# Mutating a nanobody against a putative pterin-4-alpha-carbinolamine dehydratase

The target is a putative bacterial pterin-4-alpha-carbinolamine dehydratase.

Target sequence: MSLAAKTCVPCKGGVDPLSRADAERYLSEIPGWQLSEDGRRIQREYKFKNFVQALAFVNKVGGLAEQEAHHPEIRFGWGHAQIELWTHKINGLHENDFIVAAKIDQPD

Starting nanobody, numbered sequentially along the chain: EVQLVESGGGLVQAGGSLRLSCAASGFTDSYAEDYWYRQAPGKQRVVVASINSNGTTNYSNSVKGRFTISRDNAKNTVYLQMNSLKPEDTAVYYCARRTFLVTGPKFHWGQGTQVTVSS

Predicted complex (target, then binder):
Amino acid sequence: MSLAAKTCVPCKGGVDPLSRADAERYLSEIPGWQLSEDGRRIQREYKFKNFVQALAFVNKVGGLAEQEAHHPEIRFGWGHAQIELWTHKINGLHENDFIVAAKIDQPD
Amino acid sequence: EVQLVESGGGLVQAGGSLRLSCAASGFTDSYAEDYWYRQAPGKQRVVVASINSNGTTNYSNSVKGRFTISRDNAKNTVYLQMNSLKPEDTAVYYCARRTFLVTGPKFHWGQGTQVTVSS
Repeated sequence: MSLAAKTCVPCKGGVDPLSRADAERYLSEIPGWQLSEDGRRIQREYKFKNFVQALAFVNKVGGLAEQEAHHPEIRFGWGHAQIELWTHKINGLHENDFIVAAKIDQPD
Repeated sequence: EVQLVESGGGLVQAGGSLRLSCAASGFTDSYAEDYWYRQAPGKQRVVVASINSNGTTNYSNSVKGRFTISRDNAKNTVYLQMNSLKPEDTAVYYCARRTFLVTGPKFHWGQGTQVTVSS
């Protein structure tokens, strides 16, 4: 089952964040996403022609995040968006972060 | 009307090379991302390479170092150079383009081209 076909599940407290090695394995399924230097977050940047295209993309990401009950941090402006994912409860990466990332890049 | 048409697939011995082409027509926006996906028998379709509007390339771990995605904007064509082919690379290869529209992102697909790698 691909990452994009999975559904996010609530993250229990006390669970250890994914190791860098495990995070790197997940990253191989979502080309274009970058692991932070401390290994606790993933992010990807997107480029667009103008502001309205960026806003439309961000709104689609927002709707997807609401459906999964797992939300990124989003920065965007004219012609660009940056999407950042981590799991707040464990201050690090969980499979859910990679599921949402994969769905953002999933073909319709 | 937009269209993507793959070519260059075929039968090749392990260790060999193939170059896939994806001719794009009807697209009017320059801010698109181009992809090569593959689907092996009985498996889900997965991404193997991508190239962003700014030319940045990305690869899955299974093909990194062996495959190269490139784009010739003058010919509206995206390529996948496949070297050091292995039997496990056997799949239908699809090119795809993601456009970013005012209504949101949209994927467009080609018909696929078969690549078969014999031992």

All structures and binding effects described here are computer predictions, not measurements.

## V102F and F107M

What happens when CDR3 of the starting nanobody, our template, takes V102F and F107M?

The pair is predicted to be strongly deleterious. In the template, V102 rests against target V52, and F107 against target Q106 and P107. The mutant cannot be placed reliably on the target. Extra bulk at 102 or the loss of a flat ring at 107 could be responsible, and neither mutation is kept.

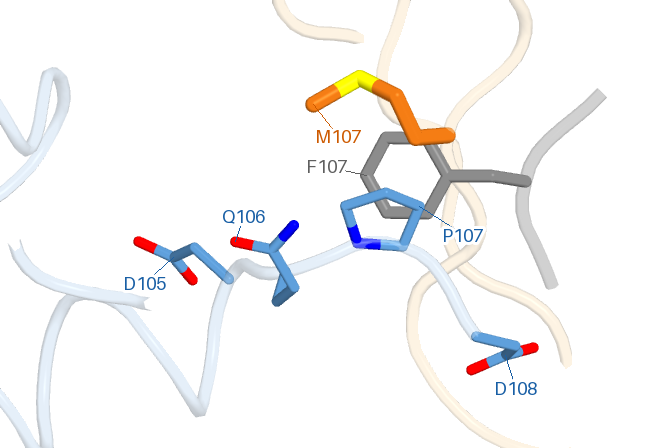
F107M beside target D105 to D108, with the old side chain gray, the new one orange and target residues blue. Throughout, dashed lines are the polar contacts of just the one model drawn; the text follows the consensus of the predictions, so the two can differ.

## R98S and L101E

How does CDR3 respond to R98S with L101E?

The calculation heavily disfavors this mutant. Binder R98 forms a salt bridge with target D105 and a hydrogen bond to the backbone of target I104, while binder L101 only grazes target Q53 and A56. No dependable complex emerges after mutation. Serine lacks arginine's reach and charge, a plausible cause, although the new glutamate may contribute.

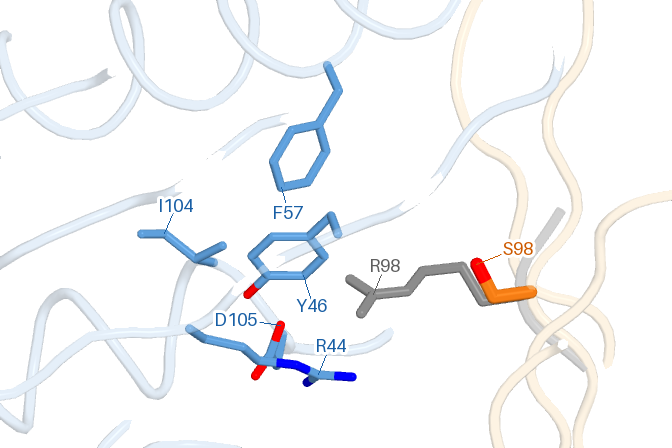
R98S laid onto the template's pose, near target R44, I104 and D105.

## V102D

What does V102D alone do to the same loop?

It is predicted to be strongly beneficial, and this mutant becomes the template. Valine offers only contact with target V52. Aspartate keeps that contact and adds a hydrogen bond to target Q53. A short carboxylate suits a neighboring glutamine, whose amide can donate hydrogen bonds, so the new pairing may explain part of the gain.

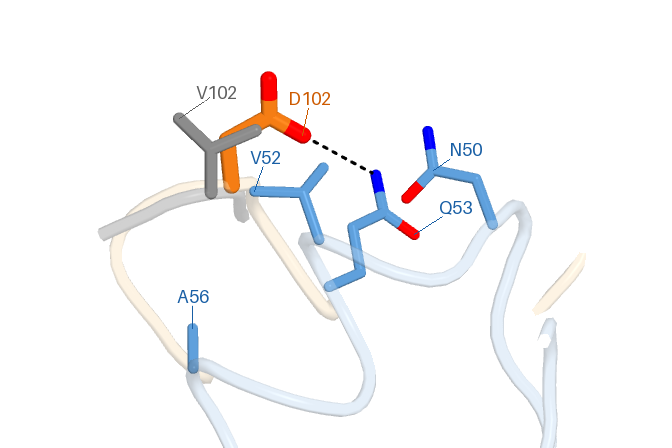
V102D among target N50, V52, Q53 and A56.

## D102E and P105L

Suppose CDR3 now receives D102E and P105L: which way does the prediction move?

The mutant is far inferior by the score. The template's D102 engages target V52 and Q53, and its P105 lies against target F57 and K60, but the mutant's position is too uncertain to assign contacts. Glutamate may be too long despite its matching charge, or the loop may need proline's rigidity.

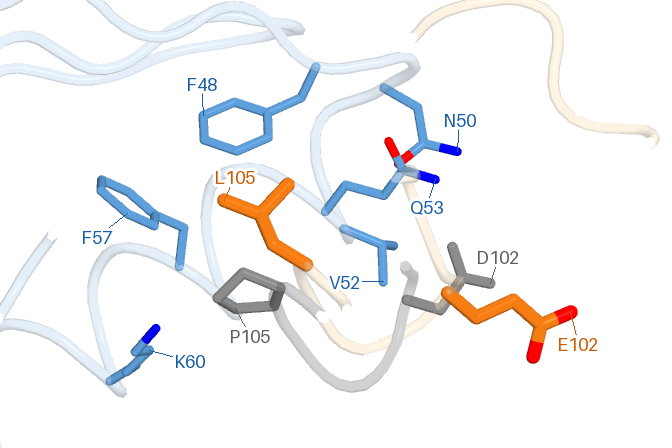
D102E and P105L with target residues including V52, Q53, F57 and K60.

## S53G and T103Y

What about S53G in CDR2 together with T103Y in CDR3?

These mutations are strongly disfavored by the calculation. Binder S53 only brushes target K47, and binder T103 does the same at target A56, yet the mutant has no convincing fit. Such light contacts do not explain the result. Glycine's flexibility or tyrosine's bulk might alter the loops.

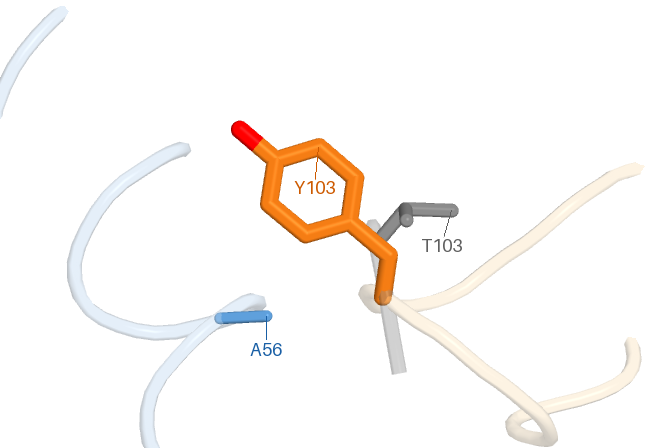
T103Y next to target A56.

## Y31K and G104A

How does the template fare with Y31K in CDR1 and G104A in CDR3?

The predicted effect is highly deleterious. Binder Y31 lies along target K47, F48 and K49, whereas binder G104 scarcely reaches target A56. The mutant yields no trustworthy arrangement. Replacing a ring with a positive charge beside two target lysines could be costly, and alanine could also restrict a backbone turn.

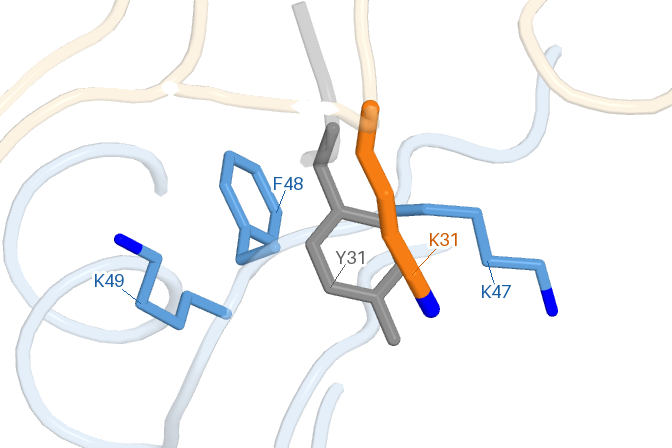
Y31K alongside target K47, F48 and K49.

## T56I and R98K

What follows from T56I in CDR2 plus the charge-preserving R98K in CDR3?

By the score, this mutant is greatly inferior. Binder position 56 has no lasting target contact with either side chain. Lysine at 98 retains the salt bridge to target D105 but loses arginine's close packing there and its hydrogen bond to the target I104 backbone. This suggests that charge alone is insufficient, though an indirect effect of T56I remains possible.

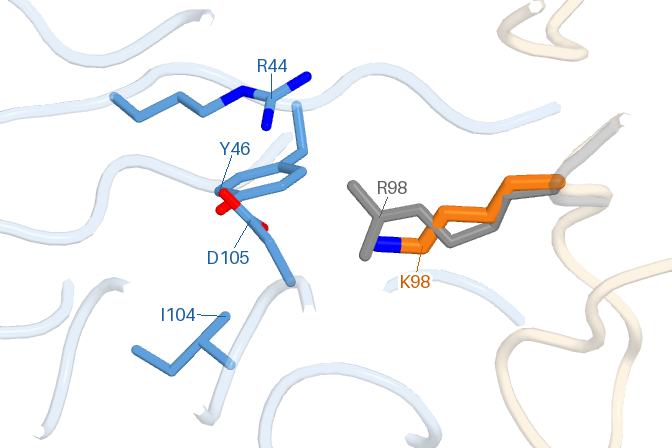
R98K among target R44, Y46, I104 and D105.

## F100M and F107I

What if two CDR3 rings give way to other hydrophobic side chains, through F100M and F107I?

The calculation disfavors the pair by a wide margin. Binder F100 nestles among target Y46, F48 and F57. Methionine reaches only F48 of these, while keeping the backbone hydrogen bond to target Q53. Isoleucine at 107 still meets target Q106 and P107, but the binder's framework Y37 loses contact with P107. Poorer packing at either site could account for the drop.

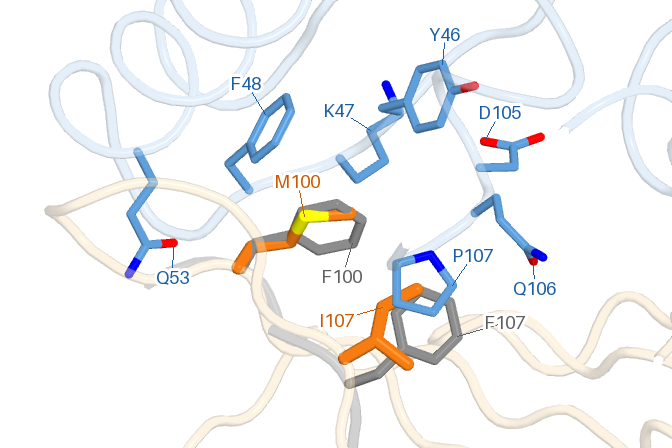
F100M and F107I with target residues including Y46, F48, Q106 and P107.

## Y31N and S50D

Where does a mutant with Y31N in CDR1 and S50D in CDR2 stand?

It is much inferior to the template by the score. Asparagine at 31 keeps contact with target F48 and K49 and gains a hydrogen bond to the F48 backbone, but gives up target K47. Binder position 50 skims target P31 before, and P31 and G32 after. Binder F107 also loses target Q106. The new bond apparently cannot offset the lost packing or the added charge.

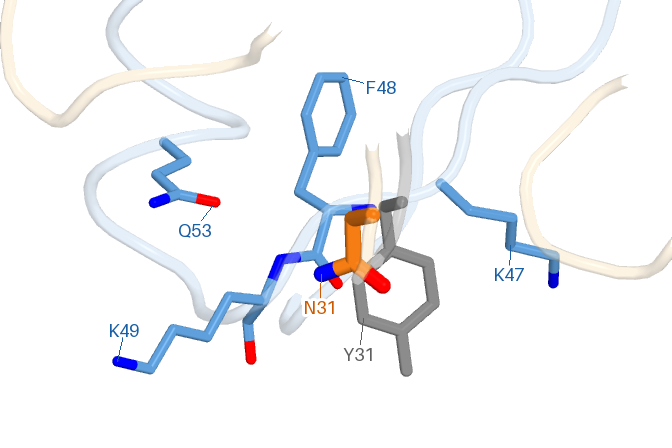
Y31N near target K47, F48, K49 and Q53.

## Y31F and E33P

How does CDR1 take Y31F combined with E33P?

The combination is predicted to be severely deleterious, and its placement on the target is unresolved. Phenylalanine preserves the ring that meets target K47, F48 and K49, though not the hydroxyl. Proline cannot form the salt bridge from binder E33 to target R44, and it may distort the backbone. These effects cannot be separated here.

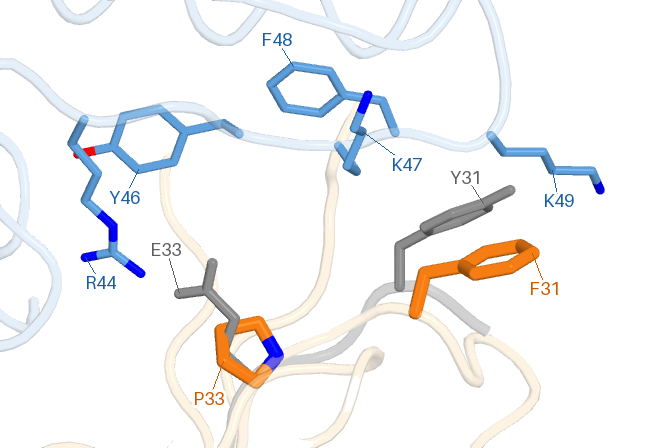
Y31F and E33P laid onto the template's pose, with target R44 and Y46 to K49.

## R98H

What should we expect from R98H by itself in CDR3?

This mutation is sharply disfavored by the calculation, which finds no reliable complex. Histidine is shorter than arginine and mostly uncharged at neutral pH, so it probably cannot maintain the links to target D105 and the I104 backbone. With no accompanying mutation, the loss traces to position 98, consistent with the serine and lysine mutants.

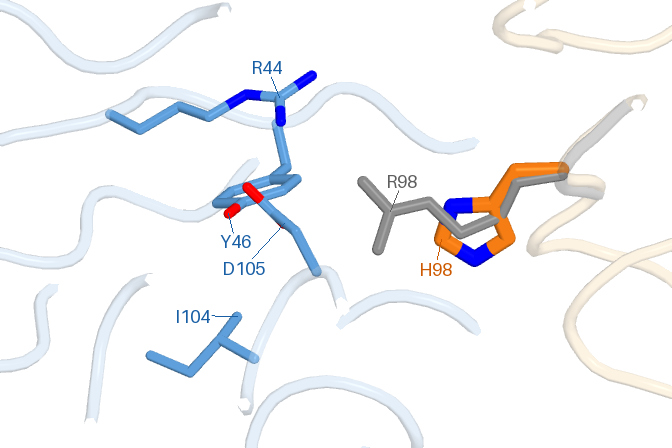
R98H laid onto the template's pose, beside target R44, Y46, I104 and D105.

## E33L and N58A

What comes of E33L in CDR1 and N58A in CDR2?

The mutant is superior by the score and becomes the template, with D102 retained. Binder position 33 trades its salt bridge to target R44 for leucine packing against target Y46. Alanine at 58 touches target P31, as asparagine does. Binder R98 now lies near the like charge of target K60 instead of R44. The salt bridge at 33 thus appears dispensable, perhaps because hydrophobic contact with a ring compensates, but neither mutation can be credited alone.

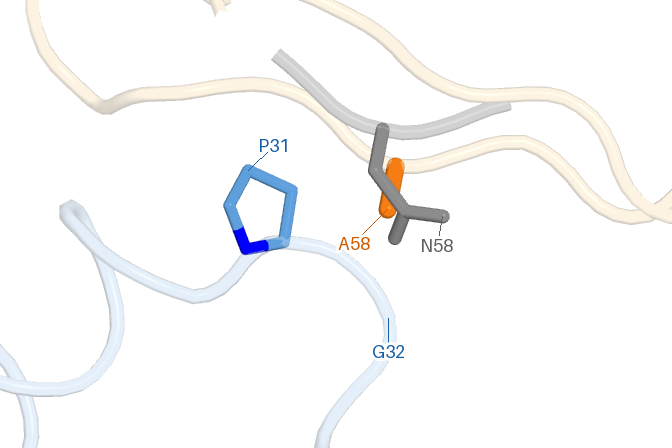
N58A beside target P31 and G32.

## S53E

Does the prediction shift when S53E puts a negative charge into CDR2?

The mutation is predicted to be deleterious, so serine stays. Glutamate turns a glancing contact with target K47 into a fuller one, but no salt bridge appears. Meanwhile binder D102 loses its hydrogen bond to target Q53. The longer side chain may nudge the interface without gaining a useful charge pair.

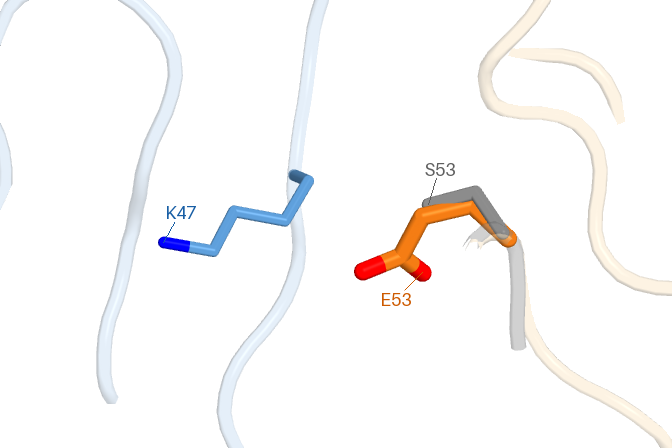
S53E next to target K47.

## N52V and F107Y

What is the effect of N52V in CDR2 with F107Y in CDR3?

The calculation strongly disfavors them. In this template, N52 has no persistent target contact, while F107 lies against target Q106 and P107 and bonds through its backbone to target D108. The mutant settles into no credible orientation. The added hydroxyl may fit poorly, or valine may reshape CDR2.

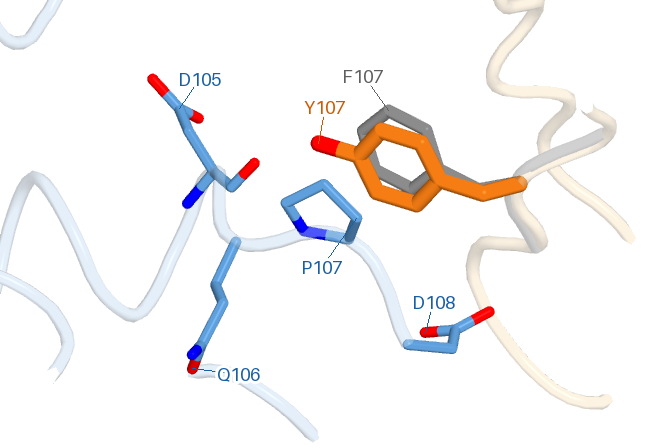
F107Y laid onto the template's pose, near target D105 to D108.

## T57P, L101H and F107W

How do T57P in CDR2 and L101H and F107W in CDR3 fare together?

They are favored by the calculation, and all three enter the template. Binder position 57 still has no steady contact, and 101 still only grazes target Q53 and A56. Tryptophan keeps the packing against target Q106 and P107 and adds a hydrogen bond to the Q106 backbone, plausibly through its ring NH. The bond to target D108 disappears, as does the one from binder D102 to target Q53, so neither seems essential. Tryptophan offers the most visible explanation, but its contribution is not isolated.

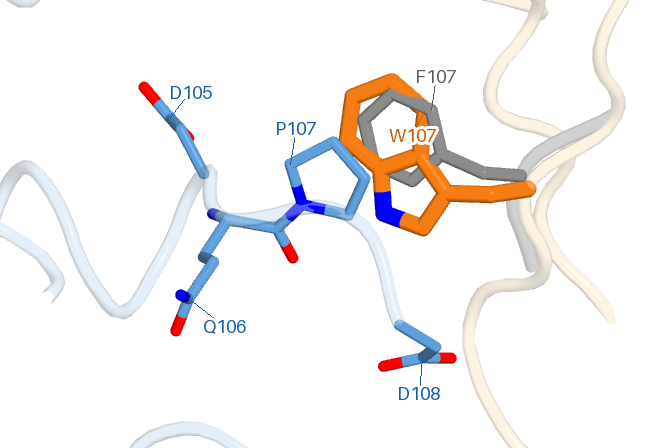
F107W alongside target D105 to D108.

## W107Y

What does W107Y, exchanging one CDR3 aromatic for another, do on its own?

It is predicted to be strongly deleterious, and tryptophan stays. Tyrosine still contacts target Q106 and P107, but its hydrogen bond goes to the backbone of target D105 instead of Q106. Tryptophan's broader ring and the position of its donor probably suit this surface better.

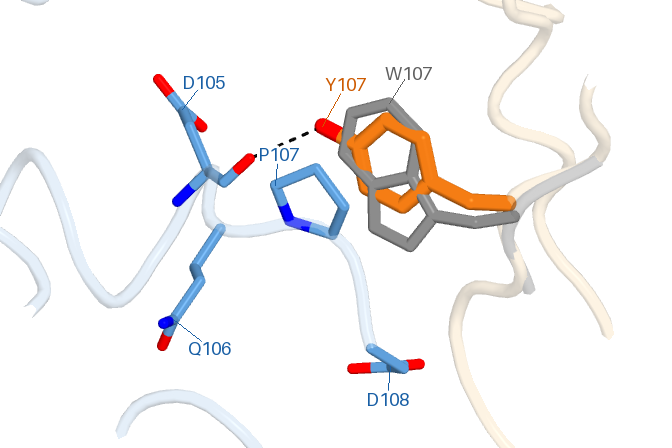
W107Y beside target D105 to D108.

## What the predictions favor

The best design carries E33L, T57P, N58A, L101H, V102D and F107W. It is far superior to the start by the score, and its interface is modelled with confidence.

Its sequence is: EVQLVESGGGLVQAGGSLRLSCAASGFTDSYALDYWYRQAPGKQRVVVASINSNGTPAYSNSVKGRFTISRDNAKNTVYLQMNSLKPEDTAVYYCARRTFHDTGPKWHWGQGTQVTVSS

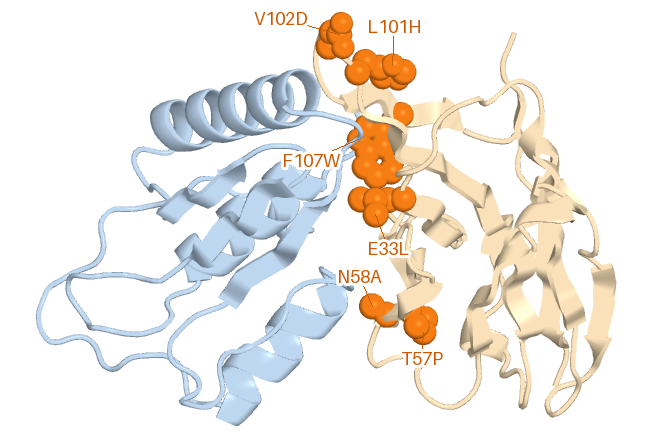
The whole final complex, with the target pale blue, the binder pale orange and side chains that differ from the start as orange spheres.

The predictions favor an interface carried mainly by CDR3. Single mutations give the firmest guidance: arginine at 98 for target D105 and the I104 backbone, aspartate over valine at 102 beside target V52, and tryptophan over tyrosine at 107 against target Q106 and P107.

Combined mutations suggest, less firmly, keeping phenylalanine at 100 against target F48 and F57, proline at 105 against target F57 and K60, and tyrosine at 31 along target K47 to K49. Leucine at 33 and alanine at 58 are favored together, meeting target Y46 and P31 respectively. The binder's framework Y37 and W109 also contact target P107, though neither is varied here.

The calculation argues against shortening binder R98, placing glutamate at 53, and, with less certainty, replacing interface rings with nonaromatic side chains. An added hydrogen bond or a nearby opposite charge does not ensure better predicted binding, and the favored mutants are ones that largely preserve the surrounding packing.